# Recognizing the surface of HPr: a series of minibinder mutations

A binder approaching a small, soluble protein has to displace water from a surface where nonpolar side chains lie close to charged and polar groups. Covering the nonpolar atoms is favorable, but a polar group stripped of its water needs a new partner in just the right place. The target posing this problem here is the phosphocarrier protein HPr from Hungatella, and the binder is a helical miniprotein of 94 residues. All structures and effects on binding described here come from computational prediction, not from laboratory measurement.

Target sequence: MQMARTRLLEDLHARPAIRFSKICSGFQSEVKIITENGSVLDGKNFIELLGKYAKKGQEIIVISEGKDEREALQAAMAFLKGE

Starting binder sequence: GLAESVSEEEFRKALKEFAKKFHLSEEDQRAVLEAFRRVKRGEVDFERLQSSSIARNPGIFEFLRKYAGKPGVSPKQITAAVVILVLLVAVFSQ

Predicted complex (target, then binder):
């Protein structure tokens, strides 16, 4: 299991939420987001991200678990950091 | 197919309601509406988009199942929601 913390640079609206979920879906590992209020969201399910979307400036924790968990976390974090 | 059964007027109304609930910008709404128009003109294979979007996004099925179970939701509203979700994924997954 790998995890990292980051502060969001933008709201996870429809476009970033769908793009994030597509990136996460390219990996075998599970990817989860824990929001500032404690909600646990499936990073591969863009509808969960939209329904409980995290707002710009909020702290989130990204968790990856599986065979490619390091690569999955690196890709997820790169997207969230605007890289 | 499902897209043929939804008029542009019905789609616009459903898209406005969806945009309020899921915070779609006006720019994003215009992109989805243009994708709908391209489907209606025969420029886009909606059946192919529907198959790939649903297969890659199991949350779409869960959402639609819960939405269809709500009182007052018509088959037309369900159809429009399917078309919106499929097109949303198609437009924004690039």
């Amino acid at each position: 299991m790998q995890m990292a913390r980051t502060r969001l640079l933008e709201d996870l609206h429809a476009r970033p939420a769908i793009r994030f979920s597509k990136i996460c879906s390219g990996f075998q590992s599970e990817v989860k987001i824990i929001t500032e209020n404690g909600s646990v969201l499936d990073g591969k399910n863009f509808i969960e991200l939209l329904g409980k979307y995290a707002k710009k400036g909020q702290e989130i924790i990204v968790i990856s678990e599986g065979k490619d968990e390091r690569e999955a976390l690196q890709a997820a974090m790169a997207f969230l950091k605007g890289e | 197919g499902l897209a043929e059964s939804v008029s542009e007027e019905e789609f616009r109304k459903a898209l406005k309601e969806f945009a309020k609930k899921f915070h779609l910008s006006e720019e994003d709404q215009r992109a989805v509406l243009e994708a709908f128009r391209r489907v209606k003109r025969g420029e886009v294979d909606f059946e192919r988009l529907q198959s790939s979007s649903i297969a890659r996004n199991p949350g779409i099925f869960e959402f639609l199942r819960k939405y269809a179970g709500k009182p007052g939701v018509s088959p037309k509203q369900i159809t429009a929601a399917v078309v919106i979700l499929v097109l949303l994924v198609a437009v924004f997954s690039q």

Each variant is built on the parent sequence, meaning the best design so far, and is compared with it. The starting binder has no reliably modelled position on HPr.

## 1. Phe22Trp

The mutation enlarges an aromatic side chain in the binder's first helix, where Phe22 has no dependable target contacts. Phe22Trp is classified as affinity-reducing in the prediction and is set aside. The variant also lacks a settled binding mode, so no particular interaction can be blamed.

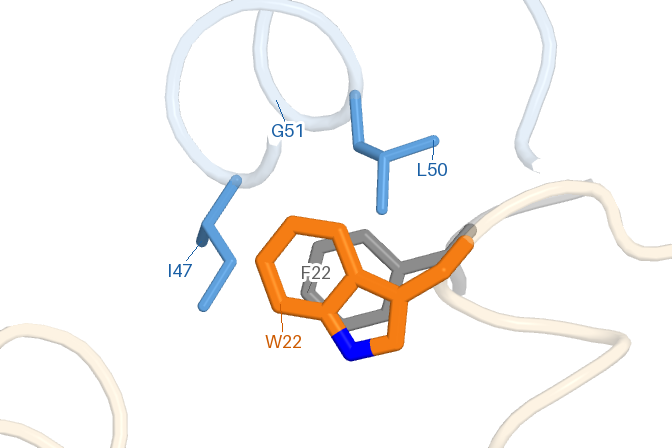
Phe22Trp near target Ile47, Leu50 and Gly51, with the old side chain in gray, the new one in orange and target residues in blue. Each close-up shows one of several predicted models, with close polar atoms joined by dashes; the text follows the consensus of the predictions, so the two can differ.

## 2. His23Val

Binder His23, in the loop after the first helix, has no established partner on HPr. Valine replaces its polar ring with a small, branched hydrocarbon. The call for His23Val is that predicted binding is about flat, and the parent sequence stays. With the complex still uncertain, the result says little about what this position needs.

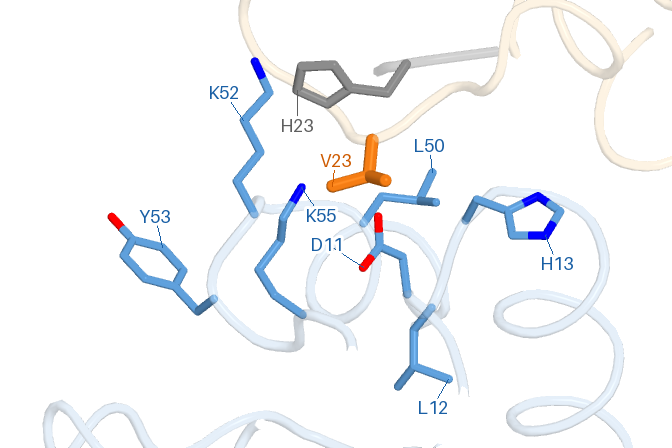
His23Val with nearby target residues, including His13, Leu50 and Tyr53.

## 3. Phe22Val and Ser93Asp

This variant shrinks binder residue 22 and adds a negative charge near the end of the fifth helix. Neither original residue has contacts that can be trusted. Predicted affinity roughly matches that of the parent sequence, which is retained. No clear binding mode emerges, and the pair could be individually harmless or have opposing effects.

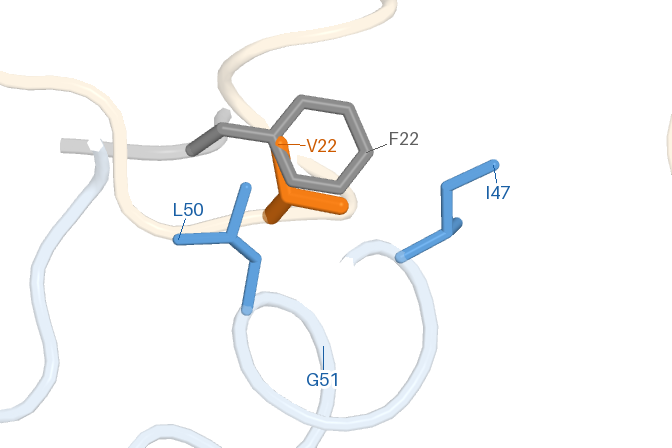
Phe22Val with target Ile47, Leu50 and Gly51.

## 4. Leu88Gln

Leu88 belongs to a strongly hydrophobic stretch of the binder's fifth helix and has no defined target partner at this stage. Leu88Gln falls in the affinity-reducing class by prediction and is discarded. The binder's placement remains unresolved. A polar amide may be poorly accommodated in this stretch, whether against the target or within the binder's own fold.

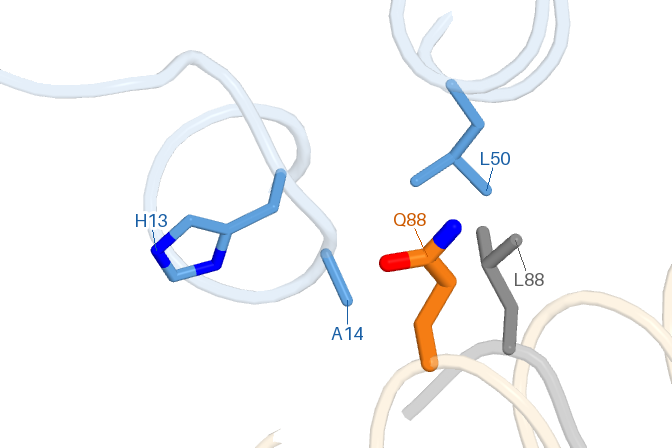
Leu88Gln near target His13, Ala14 and Leu50, with the old binder superimposed on the new pose.

## 5. Phe22Gln

Glutamine puts a flexible, polar side chain in place of binder Phe22, whose contacts are undetermined. Modelled binding comes out essentially flat, and the parent sequence is unchanged. The variant has no convincing docked position either. The aromatic ring appears dispensable in this background, although a poorly defined complex is an insensitive test.

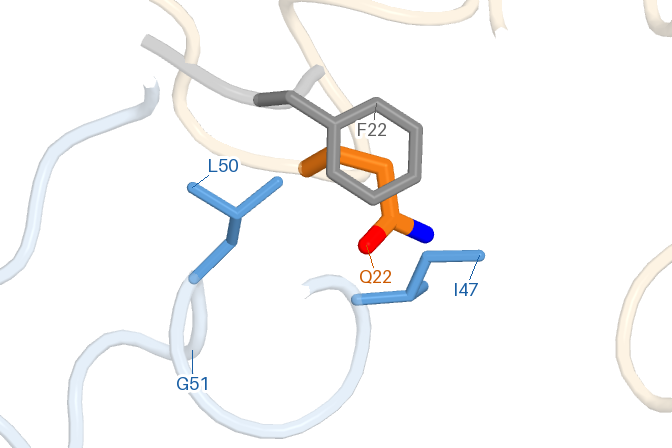
Phe22Gln with target Ile47, Leu50 and Gly51.

## 6. Leu85Ile and Phe92Arg

Both mutations lie in the binder's fifth helix, where neither old residue has an assignable target contact. One shifts a branch point, and the other exchanges an aromatic ring for a positive charge. Predicted affinity decreases relative to the parent sequence, and both are dropped. Arginine is the more drastic substitution, but the model offers no reliable interface and the two effects cannot be separated.

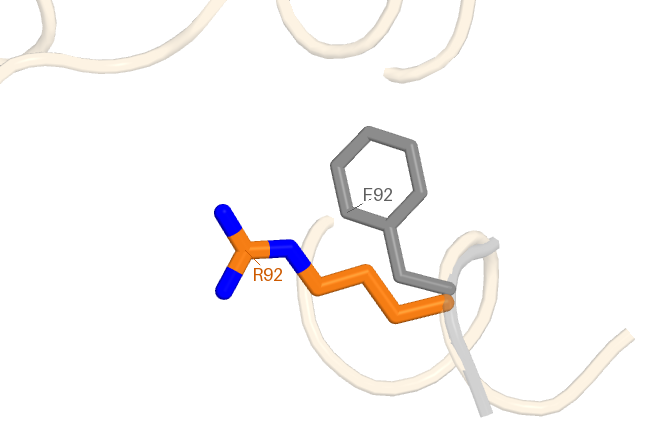
Phe92Arg, with the old binder superimposed on the new pose and no target residue near enough to draw.

## 7. Phe22Trp and Asn57Pro

Tryptophan at binder position 22 is now paired with proline in the loop between the third and fourth helices. The original residues have no secure contacts. The prediction classes the combination as affinity-reducing, and it is not kept. Binding geometry is still undefined. Since Phe22Trp is unfavorable alone, the loss need not come from proline's restriction of the backbone.

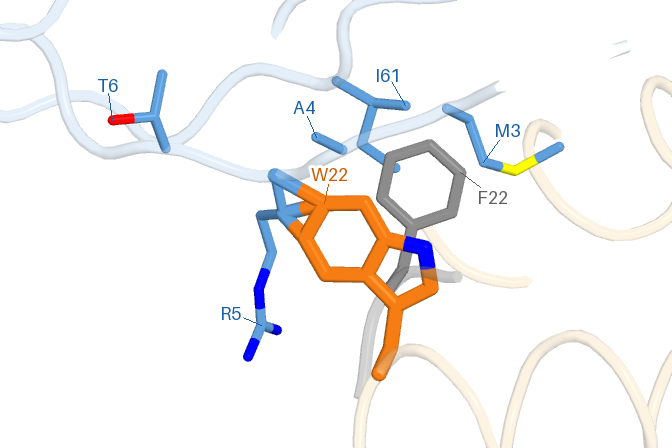
Phe22Trp near target Met3, Ala4, Arg5, Thr6 and Ile61, with the old binder superimposed on the new pose.

## 8. Phe22His

Histidine offers a smaller, more polar ring than binder Phe22, which still has no definite partner. For Phe22His, predicted binding is down, so phenylalanine stays. The variant has no trustworthy contacts to explain this. Polarity alone is an inadequate account, because glutamine is tolerated at the same position.

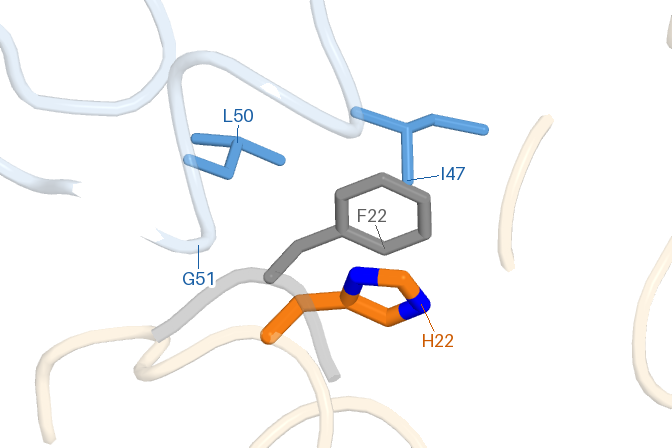
Phe22His with target Ile47, Leu50 and Gly51.

## 9. Phe92Lys

This mutation places a flexible, positively charged side chain in the binder's fifth helix, where the contacts of Phe92 are unresolved. Computed affinity falls below that of the parent sequence, and the variant is rejected. It too fails to settle on the target. Together with the variant containing Phe92Arg, it suggests that position 92 is better left nonpolar.

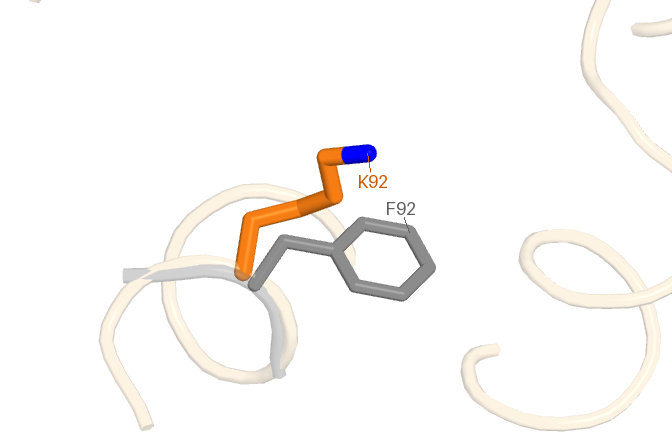
Phe92Lys, with the old binder superimposed on the new pose and no target residue within drawing range.

## 10. Gly59Glu

Gly59, in the binder's fourth helix, has no side chain and no established target contact. Gly59Glu is classified as strongly affinity-enhancing in the prediction, and this variant becomes the parent sequence.

The binder now takes up a well-defined position. Its Glu59 lies against target Asn45, Phe46 and Ile47 and forms a hydrogen bond to the backbone of Phe46. These residues mark the passage from a loop into a helix. The first turn of a helix exposes backbone NH groups and carries a partial positive charge, both of which suit a carboxylate. Glutamate probably anchors the complex here, and it may also steady the binder's helix better than flexible glycine does.

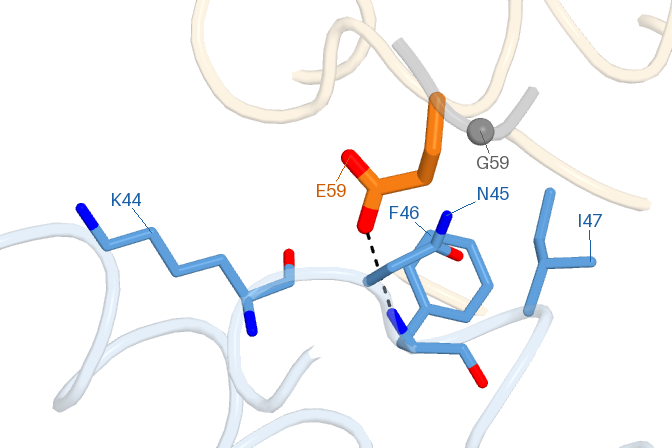
Gly59Glu with target Lys44, Asn45, Phe46 and Ile47.

## 11. Phe22Met and Glu59Ala

In the new parent sequence, binder Phe22 rests on target Ile47 and Leu50, while Glu59 holds the Asn45 to Ile47 segment. The call on replacing them with methionine and alanine is that predicted binding is down. Neither mutation is carried forward.

Met22 preserves both nonpolar contacts, and binder Leu85 gains one with target Ile47. Ala59, however, reaches only target Asn45 and loses the backbone hydrogen bond. That loss is the likelier cause, though the pairing prevents a firm assignment. Helix stabilization alone seems insufficient, since alanine is an excellent helix former.

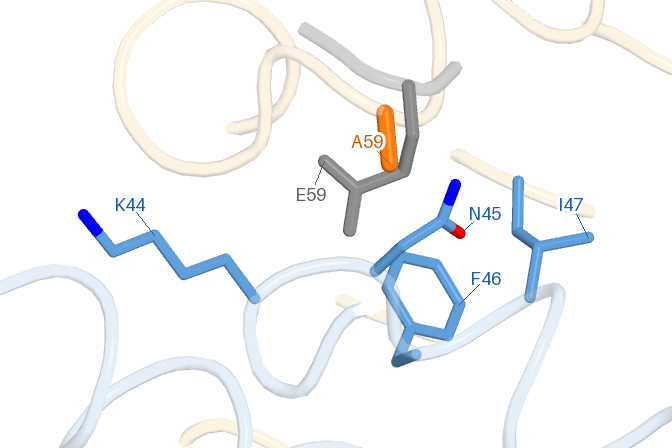
Glu59Ala with target Lys44, Asn45, Phe46 and Ile47.

## 12. Phe22Leu and Asp28Glu

Binder Phe22 covers target Ile47 and Leu50, whereas Asp28, in the second helix, only grazes target His13 and Ala14. With leucine and glutamate in their places, predicted affinity increases relative to the parent sequence. Both mutations are adopted.

Glu28, longer by one methylene group, contacts target Ala14 and hydrogen-bonds to its backbone. This plausibly repeats the chemistry of Glu59, with a carboxylate meeting the start of a target helix. Leu22 keeps only the Leu50 contact. Elsewhere, binder Leu85 picks up target Ile47, and binder Phe92 loses target Ile18. The added reach of glutamate is an attractive explanation, but the gain belongs to the pair.

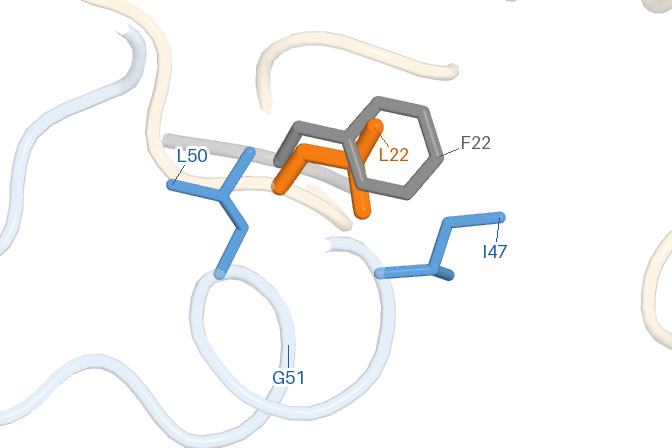
Phe22Leu with target Ile47, Leu50 and Gly51.

## 13. Ala31Glu

Ala31 sits one turn beyond Glu28 in the binder's second helix and makes no persistent contact with HPr. The prediction places Ala31Glu in the affinity-enhancing class, and it joins the parent sequence.

Glu31 forms a salt bridge with target Arg15, and binder Phe92 regains its contact with target Ile18. The likely benefit comes from combining length with complementary charge. Glutamate spans a gap that alanine cannot, and at the rim of the interface the ion pair can probably remain partly hydrated.

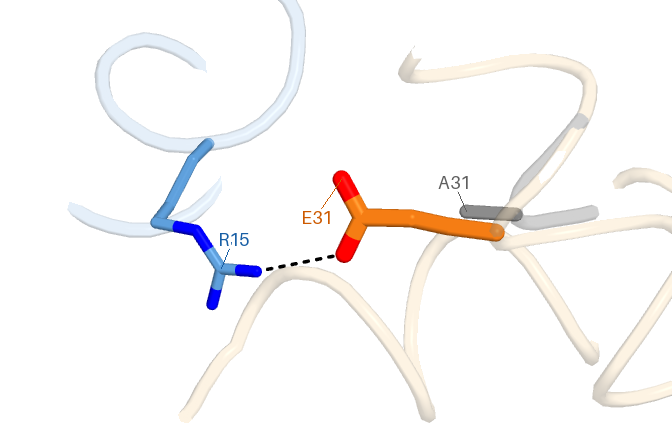
Ala31Glu with target Arg15.

## 14. Lys21Ile

Lys21, in the binder's first helix, just brushes target Leu50 and Gly51. For its replacement by isoleucine, modelled binding is down, and lysine is retained. Ile21 makes the same marginal contacts, so these do not explain the result. A hydrophobic, beta-branched residue may simply be less suited to this helical position when it finds little to cover.

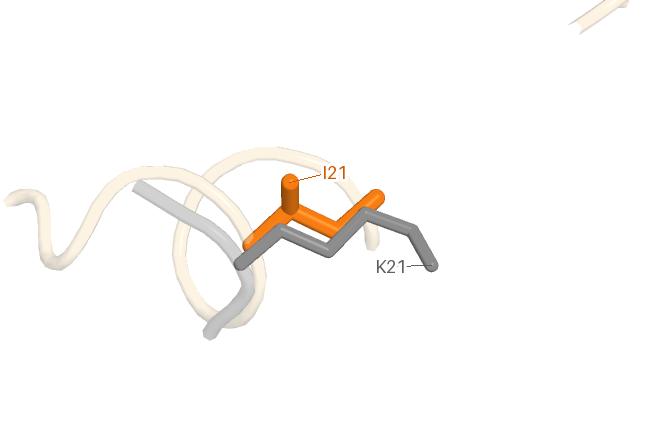
Lys21Ile, with no target residue close enough to be shown.

## 15. Glu4Asp

This mutation shortens an acidic side chain in the loop at the binder's amino terminus, where Glu4 has no lasting target contact. Predicted affinity is about level with that of the parent sequence, which stays in place. Asp4 does not engage HPr either. The length of a carboxylate side chain presumably matters little when it has no partner to reach.

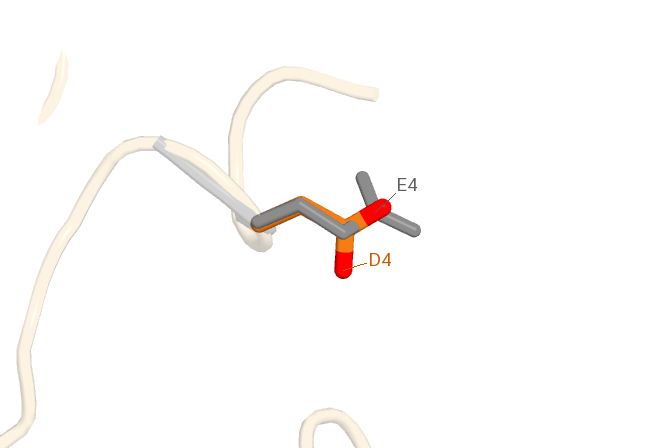
Glu4Asp, with no target residue in the immediate vicinity.

## 16. Arg56Ser and Asn57Tyr

Arg56, in the binder's third helix, has no stable target contact, and the neighboring loop residue Asn57 lies against target Phe46. The double mutation is classified as affinity-enhancing by prediction and becomes the parent sequence.

Ser56 hydrogen-bonds to target Lys22, while Tyr57 extends across target Ile18, Lys22 and Phe46. Two packing contacts lapse, those of binder Glu28 with target Ala14 and of binder Glu59 with target Ile47. The tyrosine ring probably covers more nonpolar surface than asparagine can, including the hydrocarbon part of the lysine. Removing arginine may also ease repulsion near that lysine. Neither mutation is tested alone, so their shares are unknown.

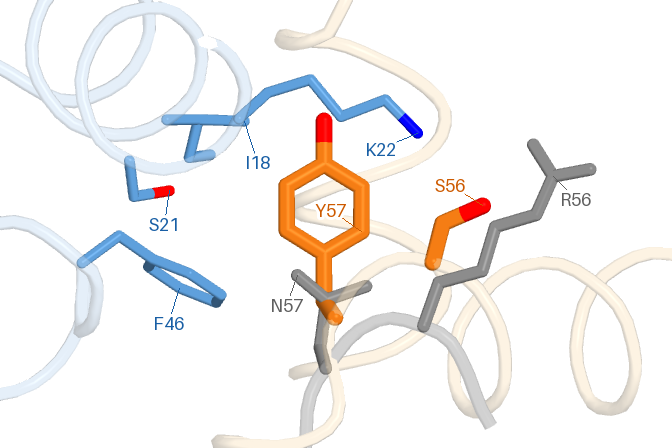
Asn57Tyr and Arg56Ser with target Ile18, Ser21, Lys22 and Phe46.

## 17. Phe92Asp

Binder Phe92 now rests against target Ala14 and Arg15, and aspartate substitutes a short, charged group for its ring. Here the call is that predicted binding is sharply down. The parent sequence keeps phenylalanine.

Asp92 contacts target Ala14, Arg15 and Ile18 and even forms a salt bridge with Arg15, while the backbone of binder Gln94 loses its hydrogen bond to that arginine. A longer list of contacts can thus accompany a poorer design. Dehydrating a carboxylate beside nonpolar residues probably costs more than the ion pair returns, especially as binder Glu31 already serves Arg15. The earlier lysine and arginine variants also fit a preference for an uncharged, hydrophobic residue here.

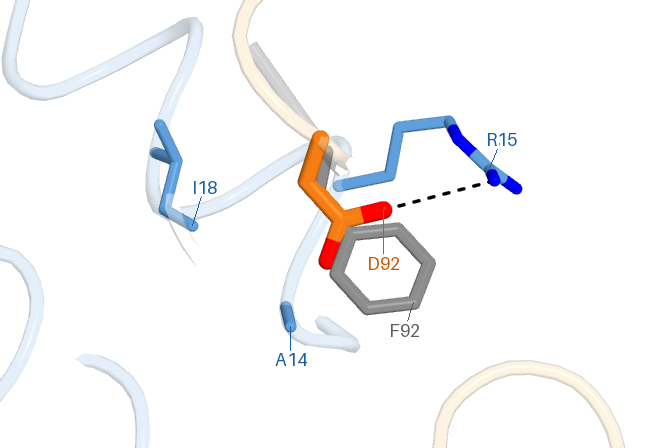
Phe92Asp with target Ala14, Arg15 and Ile18.

## 18. His23Tyr and Glu59Ser

Binder His23 hydrogen-bonds to the backbone of target Leu50 and lies against Gly51 and Tyr53. Binder Glu59 contacts target Asn45 and Phe46, with hydrogen bonds to Ser21 and the Phe46 backbone. With tyrosine and serine substituted, predicted affinity decreases relative to the parent sequence, and both mutations are declined.

Tyr23 retains only target Tyr53, and Ser59 only target Asn45. Both new residues carry hydroxyl groups, yet neither reproduces the original hydrogen bonds, probably because their reach and geometry differ. Either loss could account for the decline. Serine's limited contact echoes that of alanine at position 59.

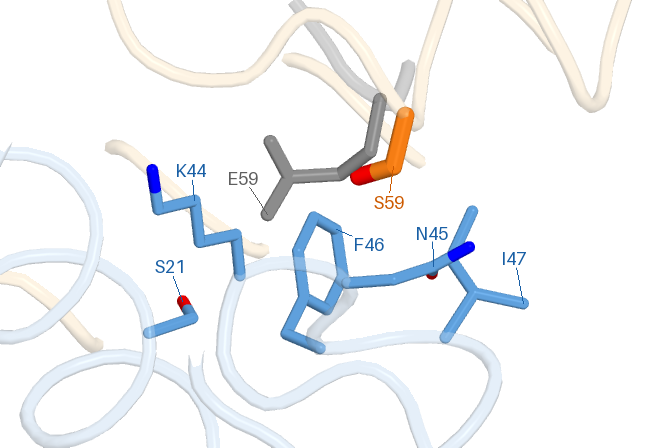
Glu59Ser with target Ser21, Lys44, Asn45, Phe46 and Ile47.

## The resulting design

The best design overall is variant 16, which carries Phe22Leu, Asp28Glu, Ala31Glu, Arg56Ser, Asn57Tyr and Gly59Glu. It is predicted to bind far better than the starting sequence, with a confidently modelled interface.

Final binder sequence: GLAESVSEEEFRKALKEFAKKLHLSEEEQREVLEAFRRVKRGEVDFERLQSSSIASYPEIFEFLRKYAGKPGVSPKQITAAVVILVLLVAVFSQ

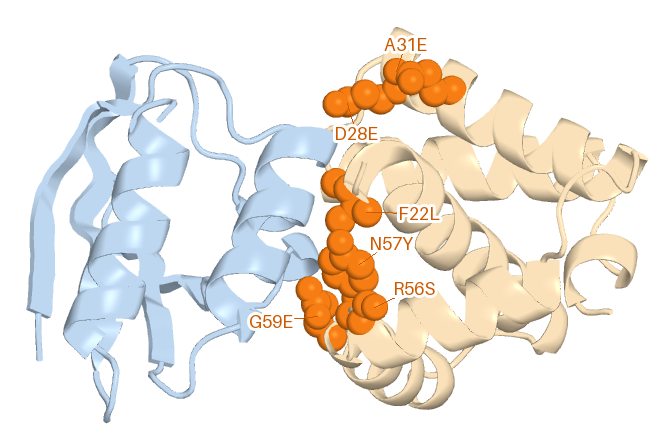
The whole final complex, with the target in pale blue, the binder in pale orange and side chains that differ from the start as orange spheres.

## What HPr asks of a binder

The predictions favor hydrophobic coverage of target Ile18, Phe46, Ile47 and Leu50. Binder Tyr57, Leu88 and Val89 meet Ile18, and Tyr57, Ile60 and Val89 meet Phe46. Binder Phe63 and Leu85 cover Ile47, Leu22 covers Leu50, and Phe92 extends the layer over target Ala14 and Arg15. Several of these roles rest on the modelled structure alone, without a mutation to test them.

Around this patch, the predictions favor polar groups with the proper reach. The clearest cases are glutamate at binder position 59, directed at target Ser21 and the Phe46 backbone, and glutamate at 31, paired with target Arg15. Binder Glu28 adds hydrogen bonds to target His13 and the Ala14 backbone. Binder His23 engages the Leu50 backbone, Ser56 engages target Lys22, and the Gln94 backbone engages target Arg15 and Arg19.

The modelled outcomes argue against short side chains at binder position 59, a polar residue at 88, tryptophan or histidine at 22, and isoleucine at 21. They argue most strongly against charge at 92, even when it forms a salt bridge. On this surface, the predictions favor adding carboxylates where they reach a polar partner while leaving the hydrophobic cover intact.